A binder for this site on a SPRY domain-containing protein from Bacillota faced a mixed chemical problem. Histidines, carboxylates and amides lay among a few hydrophobic side chains, and covering a polar group costs it its water, so packing had to be balanced with hydrogen bonding.

The target sequence was: MRILNQDNNIAVRNVLLMLTMEEAAELKDDLERLLSKKALNDHSHINDLEYEHELTISLYDENNIEEFDERIKKLIIQDE

The starting binder was this nanobody: QVQLVESGGGSVQAGGSLRLSCAASGNTFYILILGWFRQAPGKEREGVAALLKLLNFPYYADSVKGRFTVSLDNAKNTVYLQMNSLKPEDTALYYCAANTRGQGGRAYLPEIYDYWGQGTQVTVSA

Predicted structure:
Amino acid sequence: MRILNQDNNIAVRNVLLMLTMEEAAELKDDLERLLSKKALNDHSHINDLEYEHELTISLYDENNIEEFDERIKKLIIQDE
Amino acid sequence: QVQLVESGGGSVQAGGSLRLSCAASGNTFYILILGWFRQAPGKEREGVAALLKLLNFPYYADSVKGRFTVSLDNAKNTVYLQMNSLKPEDTALYYCAANTRGQGGRAYLPEIYDYWGQGTQVTVSA
């Protein structure tokens, strides 16, 4: 697992997500779609109603990261 | 704090190709989404393509899918739009845009983009 704060581009070790029931249901459905697909860089976005907060969930294979941006490669390799 | 400058527009016959460039400068470290939009005379601005920068993941409008390709050269901070098999209906003023606040699921909407270039004209003759 790797966590990036997209506001400041800094790696995070710990996060607390507070989801409504509707947001949790959306995340569940998106995870099911991601697990049924096999494309690298496959992802989903979870937003609140006002689009003020966003969670992006992406799949990665630690042995096949060359297609990602250099920032994401650093995050995966170094956890930084 | 981000400046965007488009180039590469011009006139071409139908079936031809053009490559648009968008050079980004300033505080580019925080860019999350790079978008291409177009506006034909008398029409609203519409999303053409976008790139989720961190994932290197492209989105395309159905009308251009398979013909247009978005890409990024990080060393030059330049996003490209390769336009192949051009049609007269692709004639428009093309804009580059940048988003620093997220909402990648809405990358086709012009309202999520914080910074805009001045546009470059593409004209496709029959």
């Amino acid at each position: 697992m790797r966590i990036l704060n997209q506001d400041n581009n800094i790696a995070v070790r710990n996060v607390l997500l507070m989801l409504t029931m509707e947001e949790a249901a959306e995340l569940k459905d998106d995870l099911e779609r991601l697990l049924s697909k096999k494309a690298l860089n496959d992802h989903s976005h979870i937003n609140d109603l006002e689009y003020e907060h966003e969670l992006t969930i992406s799949l990665y294979d630690e042995n096949n990261i060359e297609e990602f941006d250099e920032r994401i490669k650093k995050l995966i390799i170094q956890d930084e | 704090q981000v400046q965007l400058v488009e180039s590469g527009g011009g006139s071409v016959q139908a079936g031809g190709s053009l490559r648009l460039s968008c050079a980004a400068s300033g505080n580019t470290f925080y860019i999350l989404i790079l978008g291409w939009f177009r506006q034909a005379p008398g029409k609203e601005r519409e999303g053409v393509a976008a790139l989720l920068k961190l994932l290197n993941f492209p989105y395309y409008a159905d009308s251009v899918k398979g013909r247009f390709t978005v890409s990024l050269d990080n060393a030059k901070n330049t996003v490209y739009l390769q336009m192949n098999s051009l049609k007269p209906e692709d004639t428009a003023l093309y804009y580059c845009a940048a988003n620093t606040r997220g909402q990648g699921g809405r990358a086709y909407l012009p309202e999520i983009y914080d910074y805009w270039g001045q546009g470059t004209q593409v004209t496709v003759s029959a």

All structures were computed, and every effect on binding came from a calculated assessment of the interface, not from experiment. Numbering ran sequentially along each chain, with no antibody scheme. Each step altered the incumbent, the best binder so far.

## Step 1: F57→Y

F57, in CDR2, rested against target N41 and H43. The predicted grip of the F57→Y variant neither tightened nor loosened. Tyrosine met the same residues, its hydroxyl apparently adding little, and the incumbent stayed.

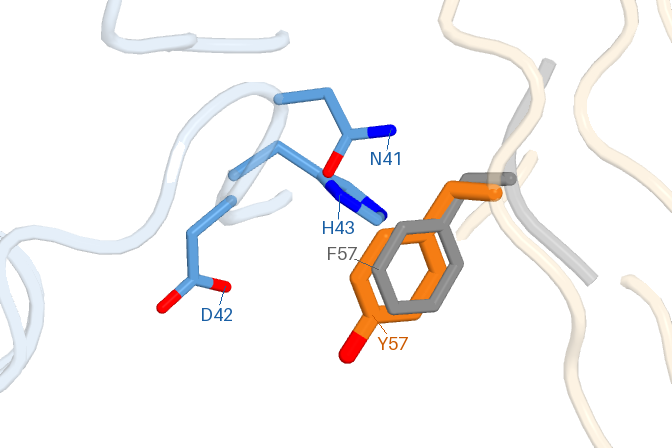
F57→Y beside target N41 and H43, with the old side chain gray, the new one orange and target residues blue. Throughout, dashed lines are the polar contacts of just the one model drawn; some don't hold up in repeat predictions, and the text doesn't count them.

## Step 2: G105→K

G105, in CDR3, only grazed target H45 and E54. With G105→K, predicted affinity increased, and the variant became the incumbent. Lysine formed a salt bridge with target E26, lay against H45 and hydrogen-bonded to its backbone. Its long, charged side chain probably helped by reaching partners that glycine could not.

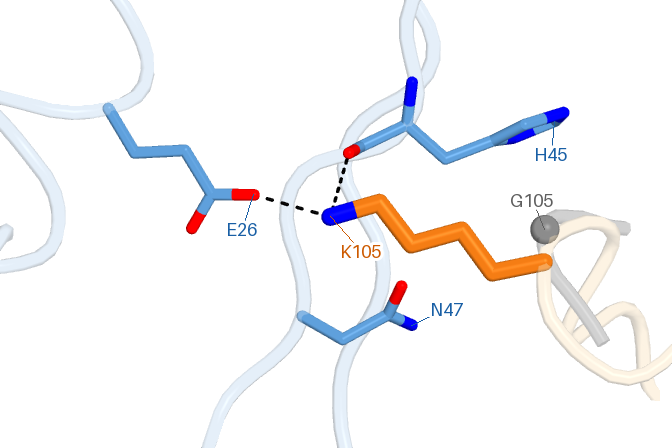
G105→K with target E26, H45 and N47.

## Step 3: F29→Q, L54→M and Q103→L

F29, in CDR1, contacted target N9, while L54, in CDR2, nestled against target Q6, D69, R71 and I72. Q103, in CDR3, hydrogen-bonded to target Y51 and E54. The binder's modelled hold was essentially unchanged, and none of the three was kept.

Q29 scarcely reached N9, M54 leaned on target L4 and I72, and L103 traded the Y51 bond for packing. Backbone bonds to D69 and E54 survived, so gains and losses may have cancelled.

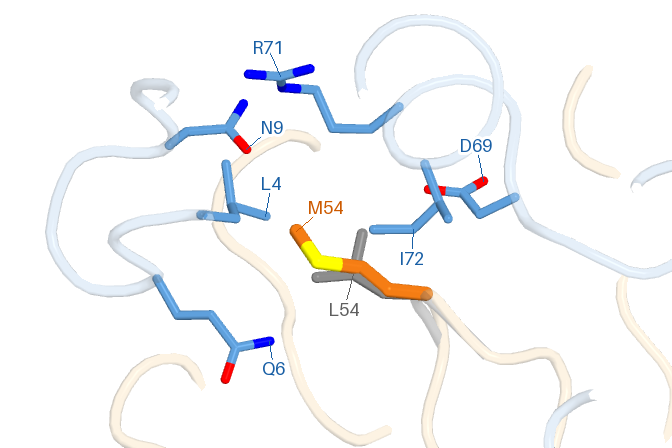
L54→M with target L4, Q6, D69, R71 and I72.

## Step 4: L52→M and G102→R

L52, in CDR2, lay against target H43 and H45, and G102, in CDR3, brushed target E54. The variant's predicted grip loosened, so it was dropped. No reliable binding arrangement emerged, leaving no contacts to explain the loss.

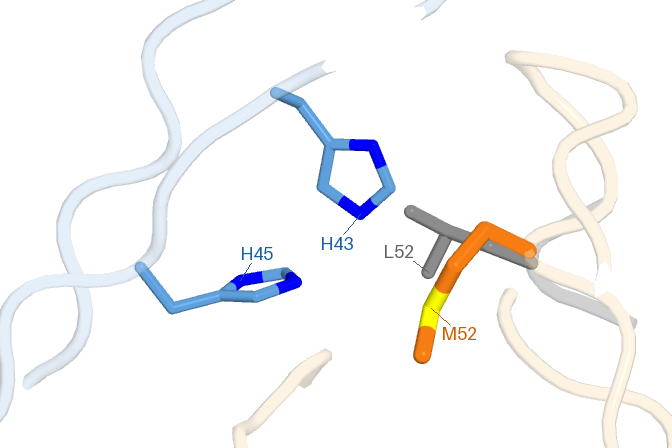
L52→M with target H43 and H45.

## Step 5: G104→H

G104, in CDR3, made a backbone hydrogen bond to target E54. With G104→H, computed affinity rose, giving a new incumbent. Histidine kept that bond, added one from its side chain, and packed against target H45 and E54. A ring that can also donate a hydrogen bond seemed well suited to this carboxylate.

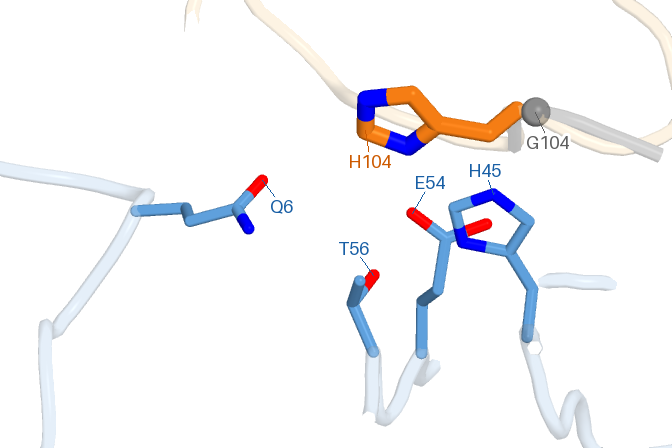
G104→H with target H45, E54 and T56.

## Step 6: F57→Y

In the current incumbent, F57 touched only target H43. With F57→Y, the expected hold stayed about the same. Tyrosine also reached target N41, evidently to little effect, and was not retained.

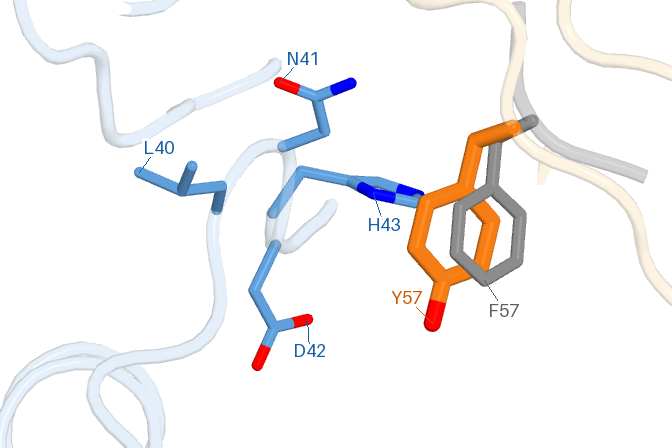
F57→Y with target N41, D42 and H43.

## Step 7: L54→I and N56→Y

Besides its packing, L54 shared a backbone hydrogen bond with target D69, and nearby N56 bonded to the backbone of target E67. The predicted grip loosened sharply, and the pair was discarded. The complex could not be modelled with confidence. Isoleucine's branching near the backbone or tyrosine's bulk might have disturbed CDR2.

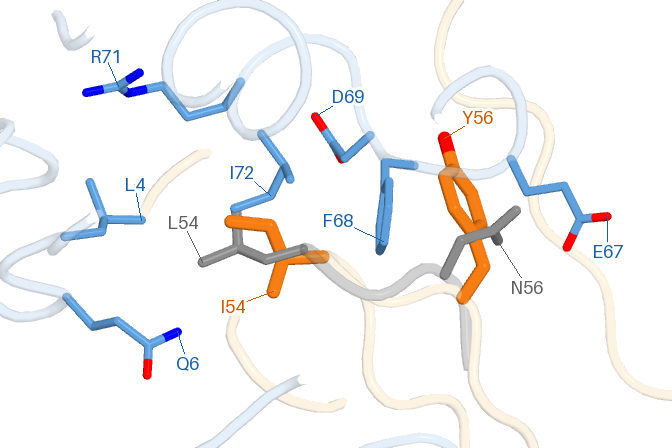
L54→I and N56→Y with target E67, F68, D69 and I72.

## Step 8: Y30→P, L52→R and L54→I

Y30, in CDR1, rested on target N8, L52 on target H43, and L54 on the patch around target I72. Predicted affinity fell far below the incumbent's, and the variant was set aside. Again there was no dependable structure. L54→I was common to this step and the previous one, making it suspect, but it was never tried alone.

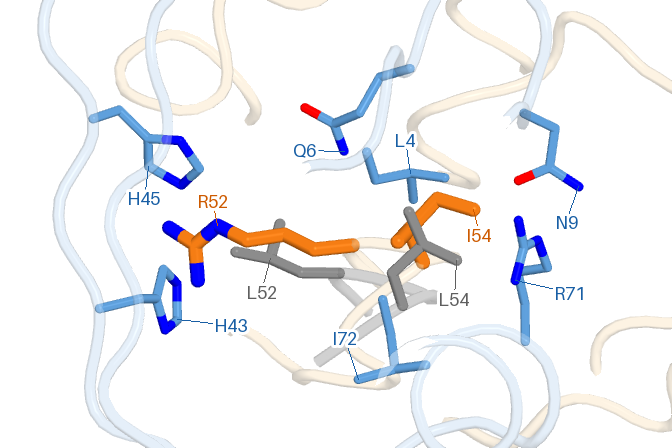
L54→I and L52→R with target Q6, H43, H45 and I72.

## Step 9: L52→E and F57→Y

L52 and F57 both leaned on target H43. With these substitutions, the modelled hold tightened, and both were carried forward. E52 hydrogen-bonded to target H43 and H45, while Y57 bonded to target N41.

Because F57→Y alone had made little difference to this same incumbent, the gain pointed to glutamate, possibly aided by tyrosine. A carboxylate can accept hydrogen bonds from histidines, which leucine can only cover.

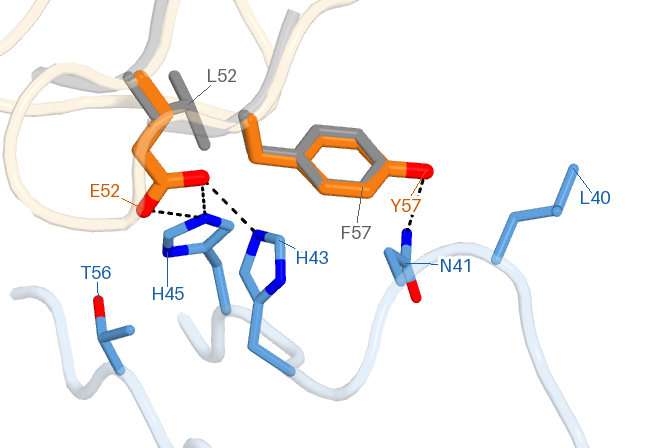
L52→E and F57→Y with target N41, H43 and H45.

## Step 10: K53→Y

K53, in CDR2, formed a salt bridge with target D69. The predicted grip of the K53→Y variant loosened, so lysine stayed. Tyrosine hardly met D69, and neighbouring L54 lost contact with target Q6. The missing charge pair was the likely cause.

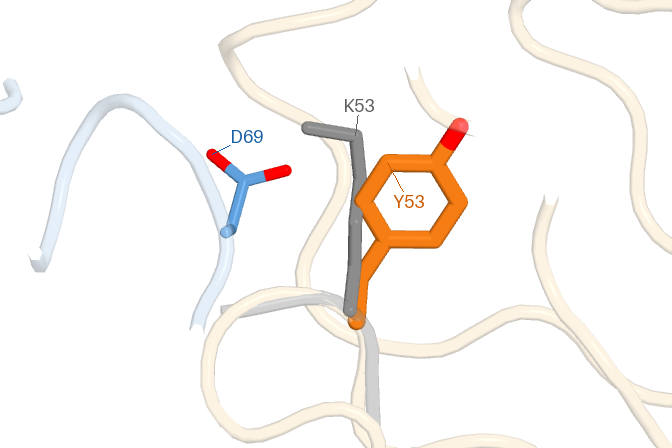
K53→Y with target D69.

## Step 11: Y59→T

Y59, in CDR2, hydrogen-bonded to target H43. The computed affinity of Y59→T roughly matched that of the incumbent, which remained. Threonine made no lasting contact, while binder E52 gained packing against target H45. The tyrosine's bond seemed dispensable, perhaps because E52 already engaged H43.

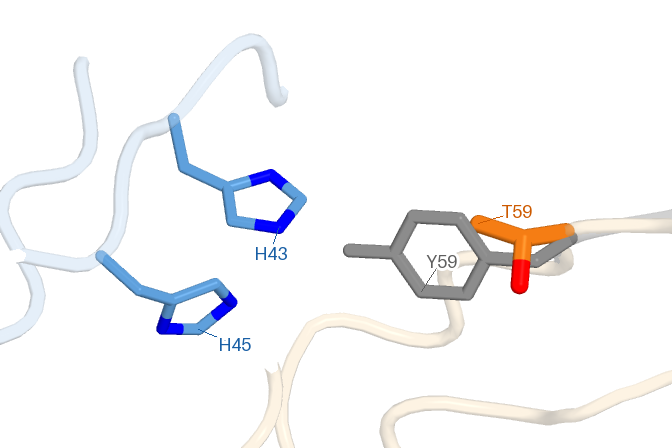
Y59→T with target H43 and H45.

## Step 12: L32→R

L32, in CDR1, sat against target Q6. With L32→R, the predicted hold tightened, and this became the incumbent. Arginine preserved the packing and added hydrogen bonds to the Q6 backbone and target N9. These apparently outweighed the loss of binder L54's contact with target R71.

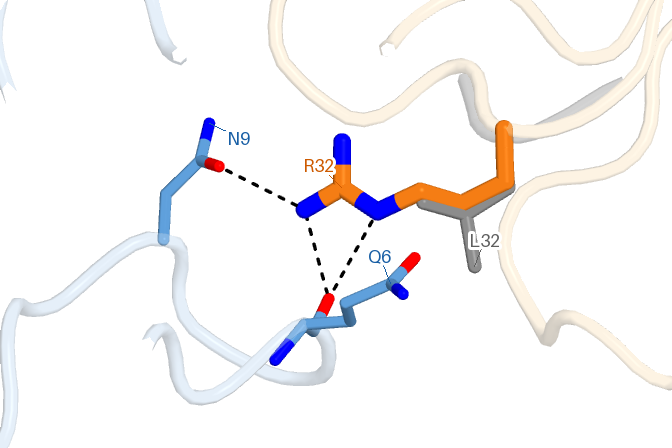
L32→R with target Q6 and N9.

## Step 13: H104→L

H104 lay against target H45 and E54 and bonded to E54 through both backbone and side chain. The modelled grip of H104→L was far looser, and histidine stayed. Leucine kept the backbone bond and H45 contact but lost the side-chain bond and packing with E54. Hydrophobic bulk seemed a poor match for the carboxylate.

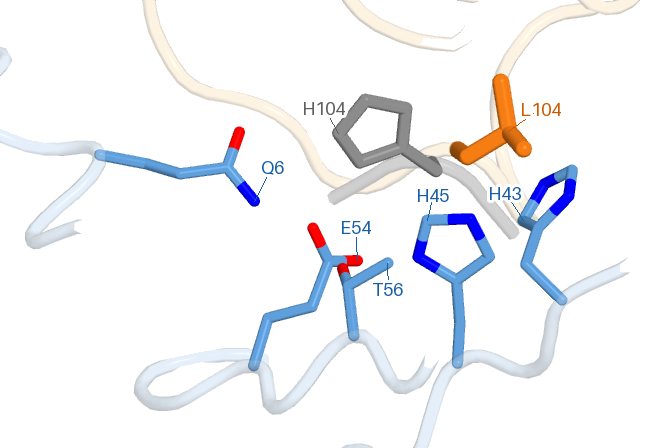
H104→L with target H45, E54 and T56.

## Step 14: R32→Y, E52→L and H104→S

R32 bonded to target Q6 and N9, E52 to target H43 and H45, and H104 to target E54. Predicted affinity dropped steeply, and the incumbent stood.

Y32 exchanged the N9 bond for bonds to target D7, L52 merely covered the histidines, and S104 still bonded to E54 but no longer packed against it. Binder F29 also lost its backbone bond to N9. No single substitution could be blamed.

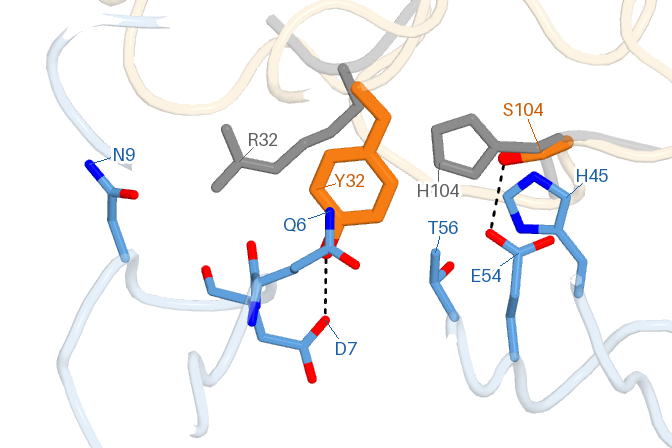
H104→S and R32→Y with target Q6, D7, H45 and E54.

## Step 15: Q103→S and R106→M

In CDR3, Q103 and R106 both rested on target Y51, and Q103 also bonded to the Y51 backbone and target E54. With the pair replaced, the expected hold weakened greatly, so neither change was kept. M106 still met Y51, but S103 made only glancing contacts, and binder R32 lost its bond to target N9. Serine may have been too short, though losing arginine could also have mattered.

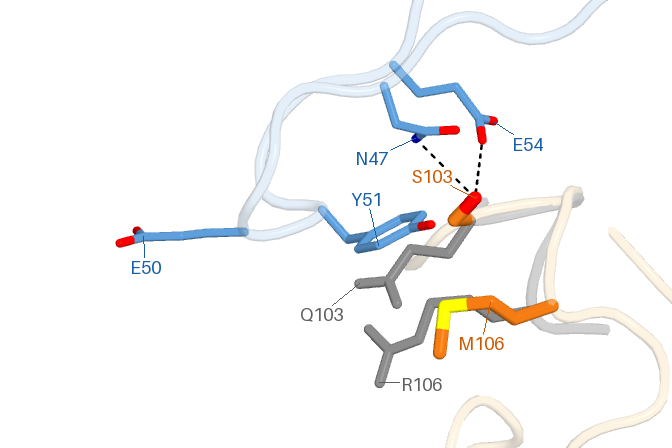
Q103→S and R106→M with target N47, Y51 and E54.

## Step 16: F29→S, Y30→F and Y59→H

F29 packed against target N9 and bonded to it through the backbone, Y30 touched target N8, and Y59 bonded to target H43. The variant's predicted grip tightened, and all three were kept.

S29 retained the backbone bond, F30 covered both N8 and N9, and H59 made no persistent contact. Binder E52 gained packing against target H43 and H45. The improvement might have come from either loop.

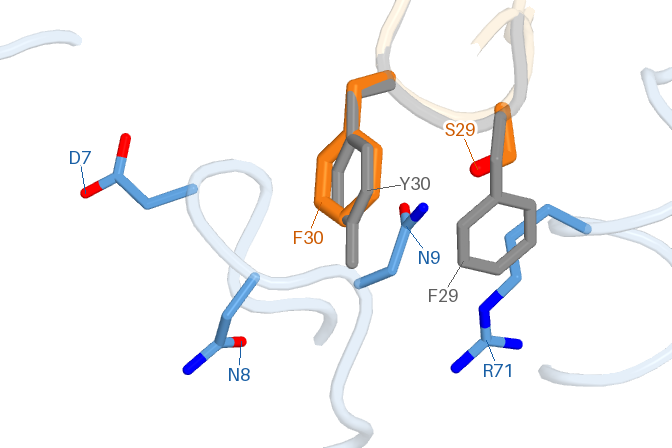
Y30→F and F29→S with target N8 and N9.

## What the predictions favored

The best design came from step 16 and carried F29→S, Y30→F, L32→R, L52→E, F57→Y, Y59→H, G104→H and G105→K. It was predicted, with a confidently modelled interface, to bind far better than the start.

Its sequence was: QVQLVESGGGSVQAGGSLRLSCAASGNTSFIRILGWFRQAPGKEREGVAALEKLLNYPHYADSVKGRFTVSLDNAKNTVYLQMNSLKPEDTALYYCAANTRGQHKRAYLPEIYDYWGQGTQVTVSA

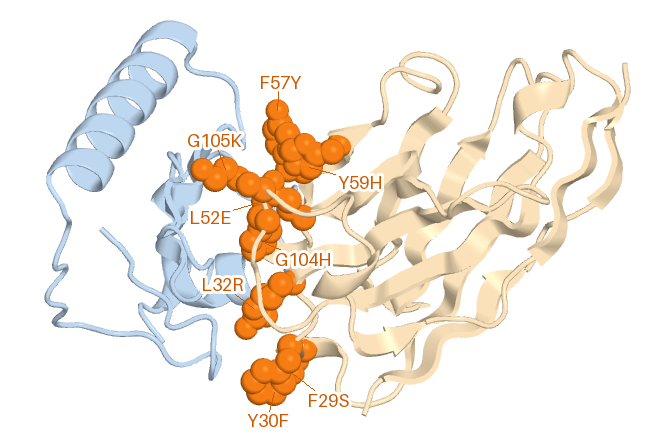
The final complex, with the target pale blue, the binder pale orange and side chains that differ from the start as orange spheres.

The predictions favored side chains that both packed against the target and satisfied its polar groups. On the binder, that meant arginine at 32 for target Q6 and N9, glutamate at 52 for target H43 and H45, and histidine at 104 for target E54. Lysines at 53 and 105 paired with target D69 and E26.

Around these, the favored binder kept leucines at 54 and 55 against target I72 and F68, asparagine at 56 for the target E67 backbone, and Q103 and R106 against target Y51. Aromatic rings at 30 and 57 covered target N8 and H43, while positions 29 and 59 seemed more tolerant.

The clearest things to avoid were leucine at 104 and tyrosine in place of the charge at 53. On weaker evidence, drawn from combined substitutions, the predictions also disfavored isoleucine at 54, methionine or arginine at 52, and serine at 103.